Scientist: The target is a bacterial acylphosphatase, a small enzyme that hydrolyses acyl phosphates.

Its sequence is: MTTAIHCLVRGQVQGVGYRAWCQGEAVTRGLSGWVRNRQSGDVETVLAGPSDIVNEMLAALWSGPAGASVSAVEGTPTEERPRGDFHVRPTV

The starting minibinder, 63 residues long, is: GIKPDDEKFILRPAKVDEEGEKTVEVSFIFRGNVLKEITILEEDAIQIVNLLNEFREEVKAAQ

Predicted complex (target, then binder):
Amino acid sequence: MTTAIHCLVRGQVQGVGYRAWCQGEAVTRGLSGWVRNRQSGDVETVLAGPSDIVNEMLAALWSGPAGASVSAVEGTPTEERPRGDFHVRPTV
Amino acid sequence: GIKPDDEKFILRPAKVDEEGEKTVEVSFIFRGNVLKEITILEEDAIQIVNLLNEFREEVKAAQ
């Protein structure tokens, strides 16, 4: 089964290599989607792929890269269906 | 009916348990209301999609 989850990652998550790390983890797992910084200070991501793999990625987001301090991960199912690669998008 | 935007989950830190294991609090939210909160081991967070699906079935059964 495939799923797509839209997430906001809150905490000390910008300026610590989070986006590059997130892209690397998603690519390694074969997930589609994207990640970006928000001007709010959050990292925003859409993860799409097999449910088991998305679960693993959500747990990884909670941990984050060295230097990150995650205080919350908020997620919701989304109808967005990214295809192909996993991209870093511009900050909004 | 139940729409995709009706359901959310939020992961937040919880206390380290008696055995030194990190835990996470999972809040399940339906239409803006917290309906269920559970504390799980951080390592069990890999089941969040499954837990969300179970929550969705509980909400449907209560409709």
């Amino acid at each position: 089964m495939t799923t797509a989850i839209h997430c906001l990652v809150r905490g000390q998550v910008q300026g610590v290599g989070y986006r590059a790390w997130c892209q690397g983890e998603a690519v390694t797992r074969g997930l589609s989607g994207w990640v970006r910084n928000r001007q709010s200070g959050d990292v925003e991501t859409v993860l799409a792929g097999p449910s088991d793999i998305v679960n693993e990625m959500l747990a990884a987001l909670w941990s984050g890269p060295a230097g990150a301090s995650v205080s919350a991960v908020e997620g919701t199912p989304t109808e967005e269906r990214p295809r192909g690669d996993f991209h870093v998008r511009p900050t909004v | 009916g139940i729409k995709p935007d009706d359901e959310k989950f939020i992961l937040r830190p919880a206390k380290v348990d008696e055995e030194g294991e990190k835990t996470v609090e999972v809040s399940f939210i339906f239409r803006g209301n917290v309906l269920k909160e559970i504390t799980i081991l951080e390592e069990d967070a890999i089941q969040i999609v499954n837990l969300l699906n179970e929550f969705r079935e509980e909400v449907k059964a209560a409709q």

Where does it sit?

Colleague: Against a target helix bearing Asn55, Leu58, Ala59 and Trp62, and along the target strand from Val70 to Pro77. All structures and binding outcomes here are predicted, not measured.

Scientist: With that design as the baseline, what does I46P+Q47Y do?

Colleague: In a binder loop, Ile46 rests on target Ala59 and makes a backbone hydrogen bond to target Asn55, which binder Gln47 only grazes. The pair is predicted to diminish binding. No reliable pose emerges. Proline lacks a backbone NH and may disrupt that bond, but the two substitutions cannot be separated.

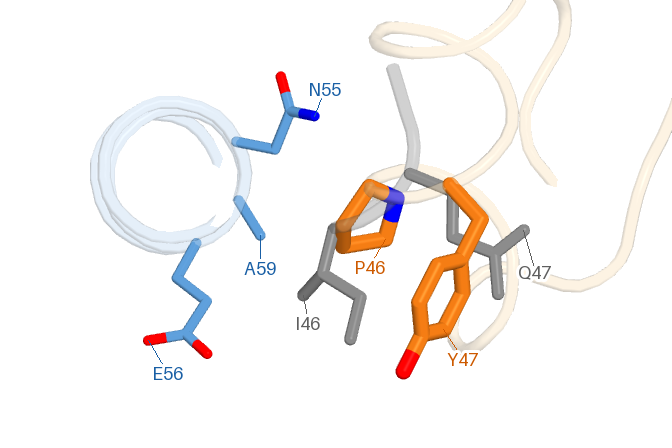
I46P+Q47Y beside target Asn55, Glu56 and Ala59, with old side chains gray, new ones orange and target residues blue. Only one of the repeated predictions is pictured each time, with dashes for its possible hydrogen bonds; the discussion ignores those that don't recur across predictions.

Scientist: And P13F+I46H?

Colleague: Pro13, in the binder's first strand, contacts target Trp62 and Ser71, and Ile46 is the same loop residue. This mutant is far less likely to bind, by the model. Its placement is uncertain, so contacts cannot show which substitution is responsible.

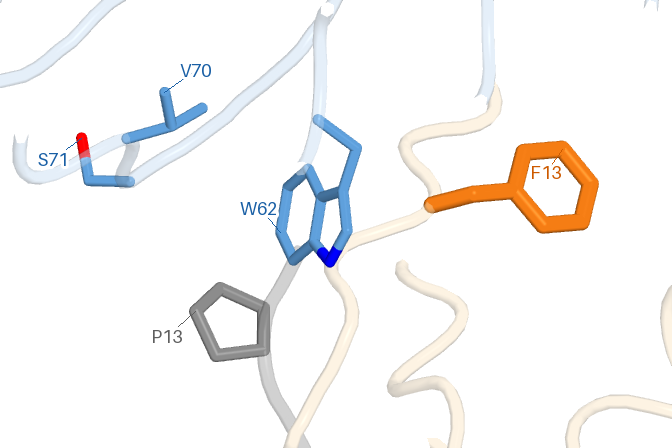
P13F near target Trp62, Val70 and Ser71, with the mutant laid onto the baseline's pose.

Scientist: What about F9Y?

Colleague: Binder Phe9, in the first strand, lies against target Ile5, Leu58 and Gly75, pairing backbones with the last. The substitution is predicted to be damaging. There is no dependable pose, but the added hydroxyl may be costly to bury among nonpolar neighbours.

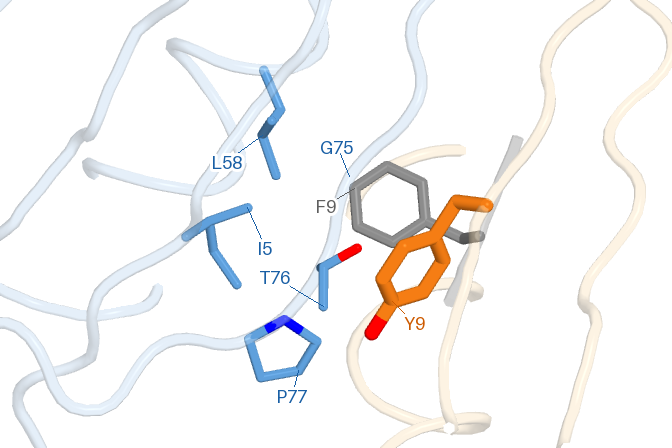
F9Y among target Ile5, Leu58, Gly75, Thr76 and Pro77.

Scientist: How does A45L fare?

Colleague: Ala45, in the binder loop, scarcely reaches target Asn55 and Ala59. Leucine is predicted to boost binding greatly, and this becomes the baseline. Leu45 settles against target Ala59 and Trp62, probably covering nonpolar surface that alanine leaves open. Binder Lys8 and Arg56 also gain contacts with target Thr76 and Pro77, respectively, and binder Asn50 hydrogen-bonds to target Asn55.

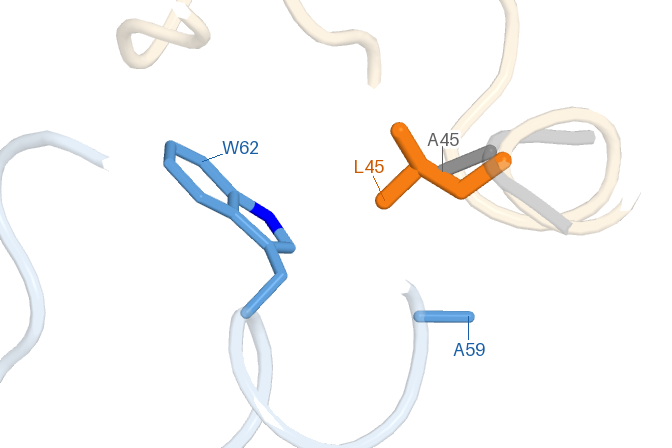
A45L beside target Ala59 and Trp62.

Scientist: What happens with K15G+E21R?

Colleague: Lys15 and Glu21, in the binder's first and second strands, have no stable contact with the target. The mutant is predicted to bind better, and both substitutions join the baseline. Neither new residue engages the target steadily either, so contacts leave the gain unexplained.

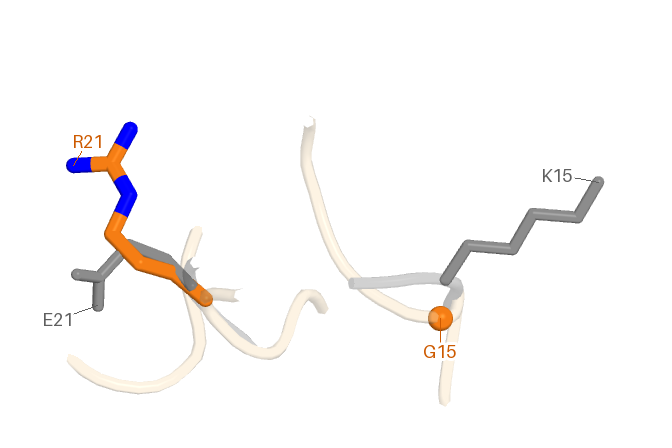
K15G+E21R, with no target residue near enough to draw.

Scientist: And V49L?

Colleague: Val49, in the binder helix, touches target Asn55 and hydrogen-bonds to it through the backbone. Leucine is predicted to diminish binding sharply. It reaches target Leu58 as well as Asn55, but the backbone bonds from binder positions 46, 48 and 49 to Asn55 all disappear. The extra bulk probably pushes the start of the helix away.

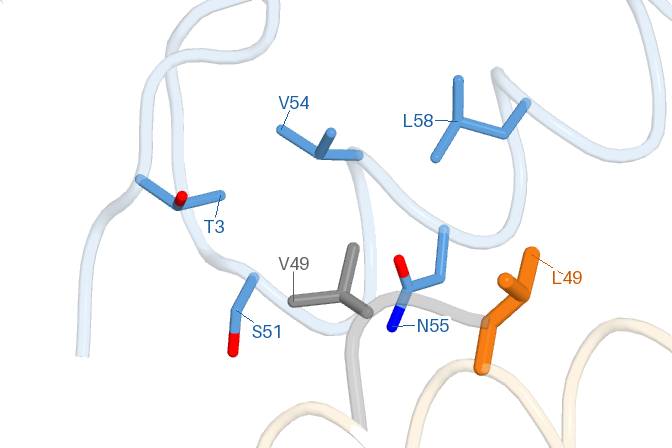
V49L among target Thr3, Ser51, Val54, Asn55 and Leu58.

Scientist: What does F9I do?

Colleague: In this baseline, binder Phe9 contacts target Leu58 and Gly75. The mutant is predicted to bind much worse. Ile9 keeps the contact and backbone bond with Gly75 but misses Leu58, and nearby binder residues let go of target Thr76. Together with F9Y, this suggests a need for both phenylalanine's reach and its nonpolar tip.

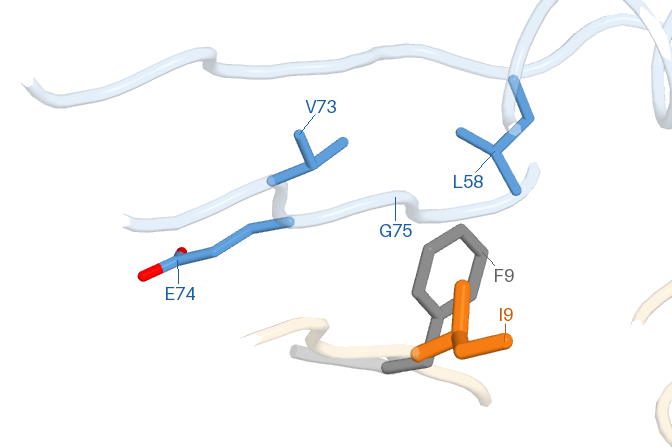
F9I near target Leu58, Val73, Glu74 and Gly75.

Scientist: How about E42Q+L52M?

Colleague: Binder loop residue Glu42 leans on target Trp62 and hydrogen-bonds to it, while binder helix residue Leu52 meets target Pro77. The pair is predicted to be very damaging. Both replacements keep those interactions, although the contacts gained earlier by binder Lys8, Asn50 and Arg56 vanish. A subtle shift in fit is possible, with neither substitution singled out.

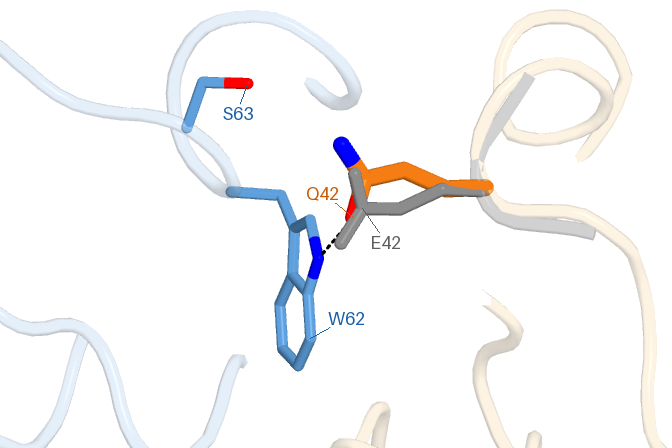
E42Q beside target Trp62 and Ser63.

Scientist: And R12V?

Colleague: Arg12, in the binder's first strand, only brushes target Trp62, Ser71 and Ala72. By the model, the mutant is much less likely to bind. Val12 contacts target Gly17, outside the site, and the losses include binder Phe9's contact with target Leu58. That suggests the binder shifts, though arginine's light contacts do not explain why.

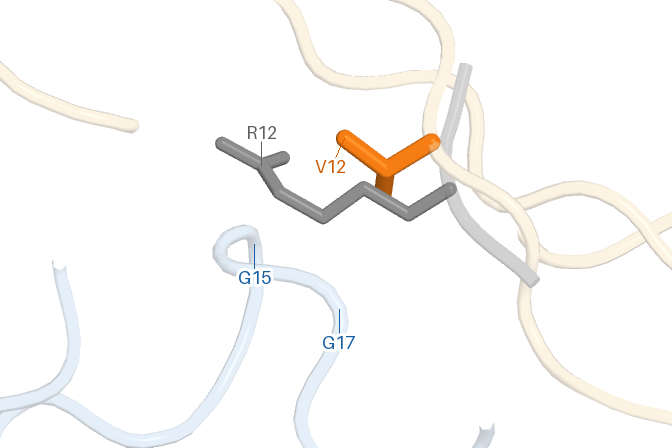
R12V near target Gly15 and Gly17, with the baseline binder laid onto the new pose.

Scientist: What comes of E42I+I48V?

Colleague: Binder Glu42 bonds to target Trp62. Ile48, in the binder helix, sits against target Leu58 and bonds through its backbone to target Asn55. The combination is predicted to diminish binding greatly. Both new residues merely skim those partners, and both hydrogen bonds go. Either the lost polar group or the shorter side chain could be responsible.

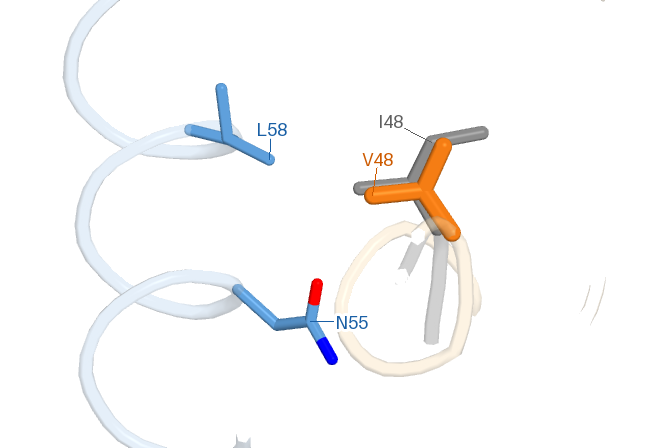
I48V beside target Asn55 and Leu58.

Scientist: And V24L?

Colleague: Val24, in the binder's second strand, touches target Trp62. Leucine is predicted to be tolerated, with binding about the same, so the baseline keeps valine. Leu24 makes the same contact, suggesting room for another carbon.

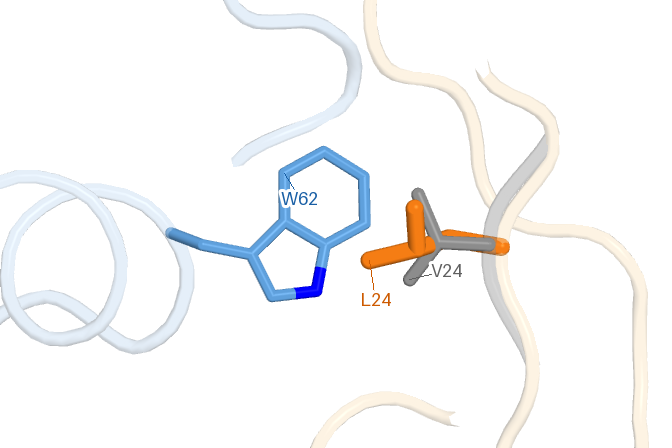
V24L next to target Trp62.

Scientist: What about I48H?

Colleague: This replaces the binder isoleucine that engages target Leu58 and Asn55. The mutant is predicted to bind far worse. His48 holds no lasting target contact, binder Ile46 loses its bond to Asn55, and binder Leu52 leaves target Pro77. A polar ring probably suits the greasy surface of Leu58 poorly.

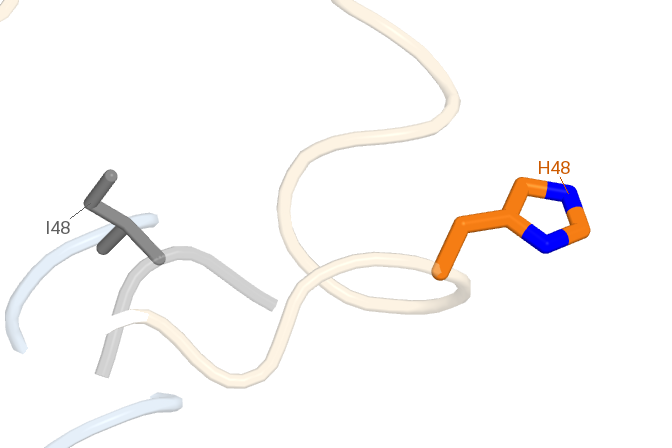
I48H, with the baseline binder laid onto the new pose and no target residue near enough to draw.

Scientist: How does E7F fare?

Colleague: Glu7, in the binder's first strand, makes a backbone hydrogen bond to target Thr76. Phenylalanine is predicted to be advantageous and enters the baseline. Phe7 lies against target Pro77, while binder positions 4, 7 and 8 lose their interactions with Thr76. Aromatic rings pack well against proline, which may outweigh those losses.

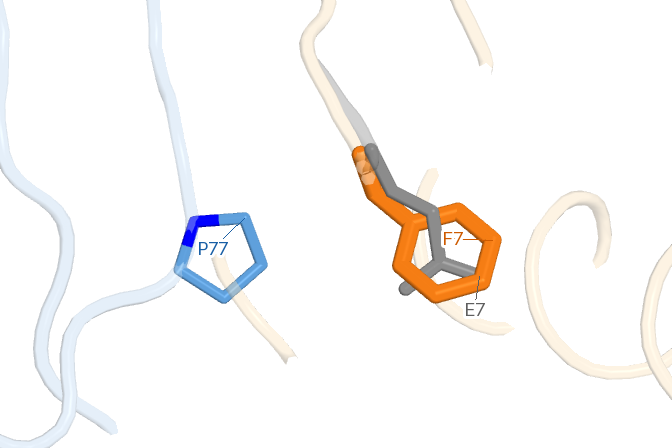
E7F next to target Pro77.

Scientist: And L11E?

Colleague: Leu11, in the same binder strand, contacts target Trp62 and Val73 and pairs backbones with Val73. Glutamate is predicted to be highly damaging. It keeps the pairing and both touches and hydrogen-bonds to Trp62, but binder Glu42 loses its bond to that ring and binder Val24 its contact. Binder Phe9 also leaves target Leu58. A charge here likely unsettles the nonpolar cluster.

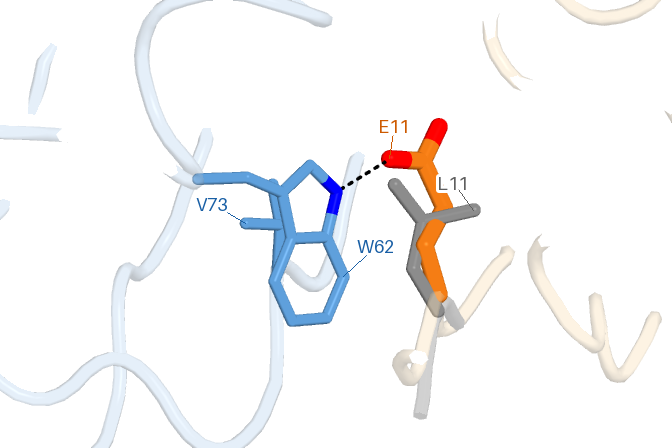
L11E beside target Trp62 and Val73.

Scientist: What does Q47A do?

Colleague: Gln47, in the binder loop, makes only glancing contact with target Asn55. The mutant is predicted to bind about as well, and the baseline stands. Alanine grazes Asn55 too, so the glutamine side chain seems to contribute little.

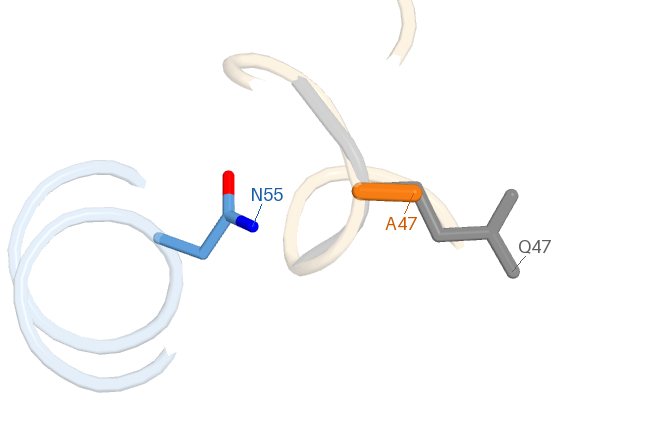
Q47A next to target Asn55.

Scientist: And I10V?

Colleague: Ile10, in the binder's first strand, rests on target Glu74. Valine is predicted to leave binding essentially unchanged and is not carried forward. It preserves that contact, so isoleucine's extra carbon appears dispensable.

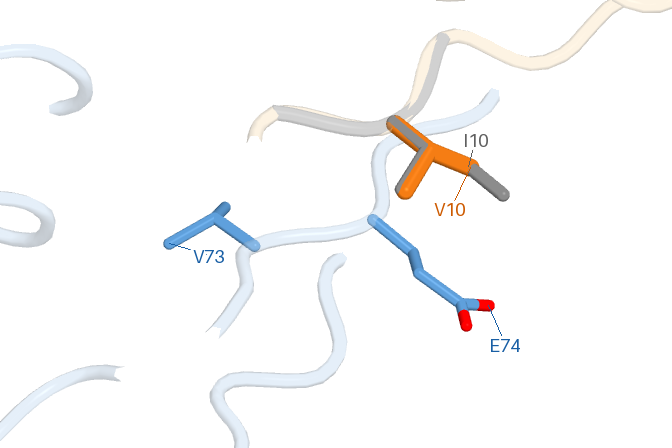
I10V beside target Val73 and Glu74.

Scientist: Which design comes out best overall?

Colleague: The one carrying E7F+K15G+E21R+A45L, which is predicted to bind far better than the start, with a confidently modelled interface.

Its sequence is: GIKPDDFKFILRPAGVDEEGRKTVEVSFIFRGNVLKEITILEEDLIQIVNLLNEFREEVKAAQ

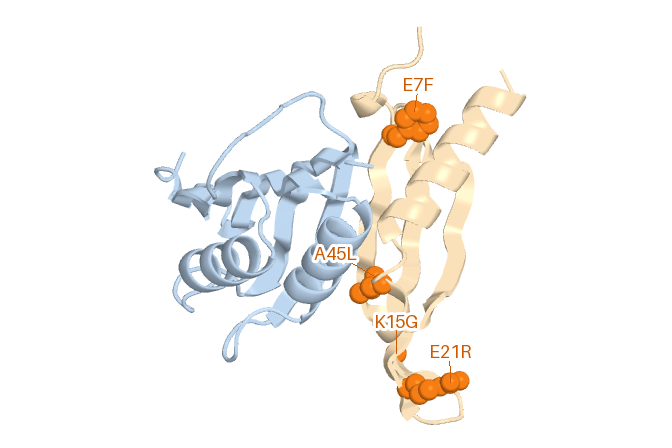
The whole final complex, with the target pale blue, the binder pale orange and side chains that differ from the start as orange spheres.

Scientist: So what does this target want from a binder?

Colleague: The predictions favor a binder strand whose Phe9 and Leu11 pair backbones with target Gly75 and Val73, their nonpolar side chains reaching target Leu58 and Trp62. They favor leucine at binder position 45 over target Ala59 and Trp62, isoleucine at 48 against Leu58, and an aromatic ring at 7 against target Pro77. A compact Val49 appears to let binder positions 46, 48 and 49 keep their backbone bonds to target Asn55.

Binder Arg12 is worth keeping, as are Pro13, Glu42, Ile46 and Leu52, though the evidence for those four comes only from paired substitutions. Gly15 and Arg21 help as a pair for unclear reasons, and binder positions 10, 24 and 47 accept modest changes. The predictions disfavor a charge at 11, a polar ring at 48, extra bulk at 49, and either a hydroxyl or a shorter, branched side chain at 9.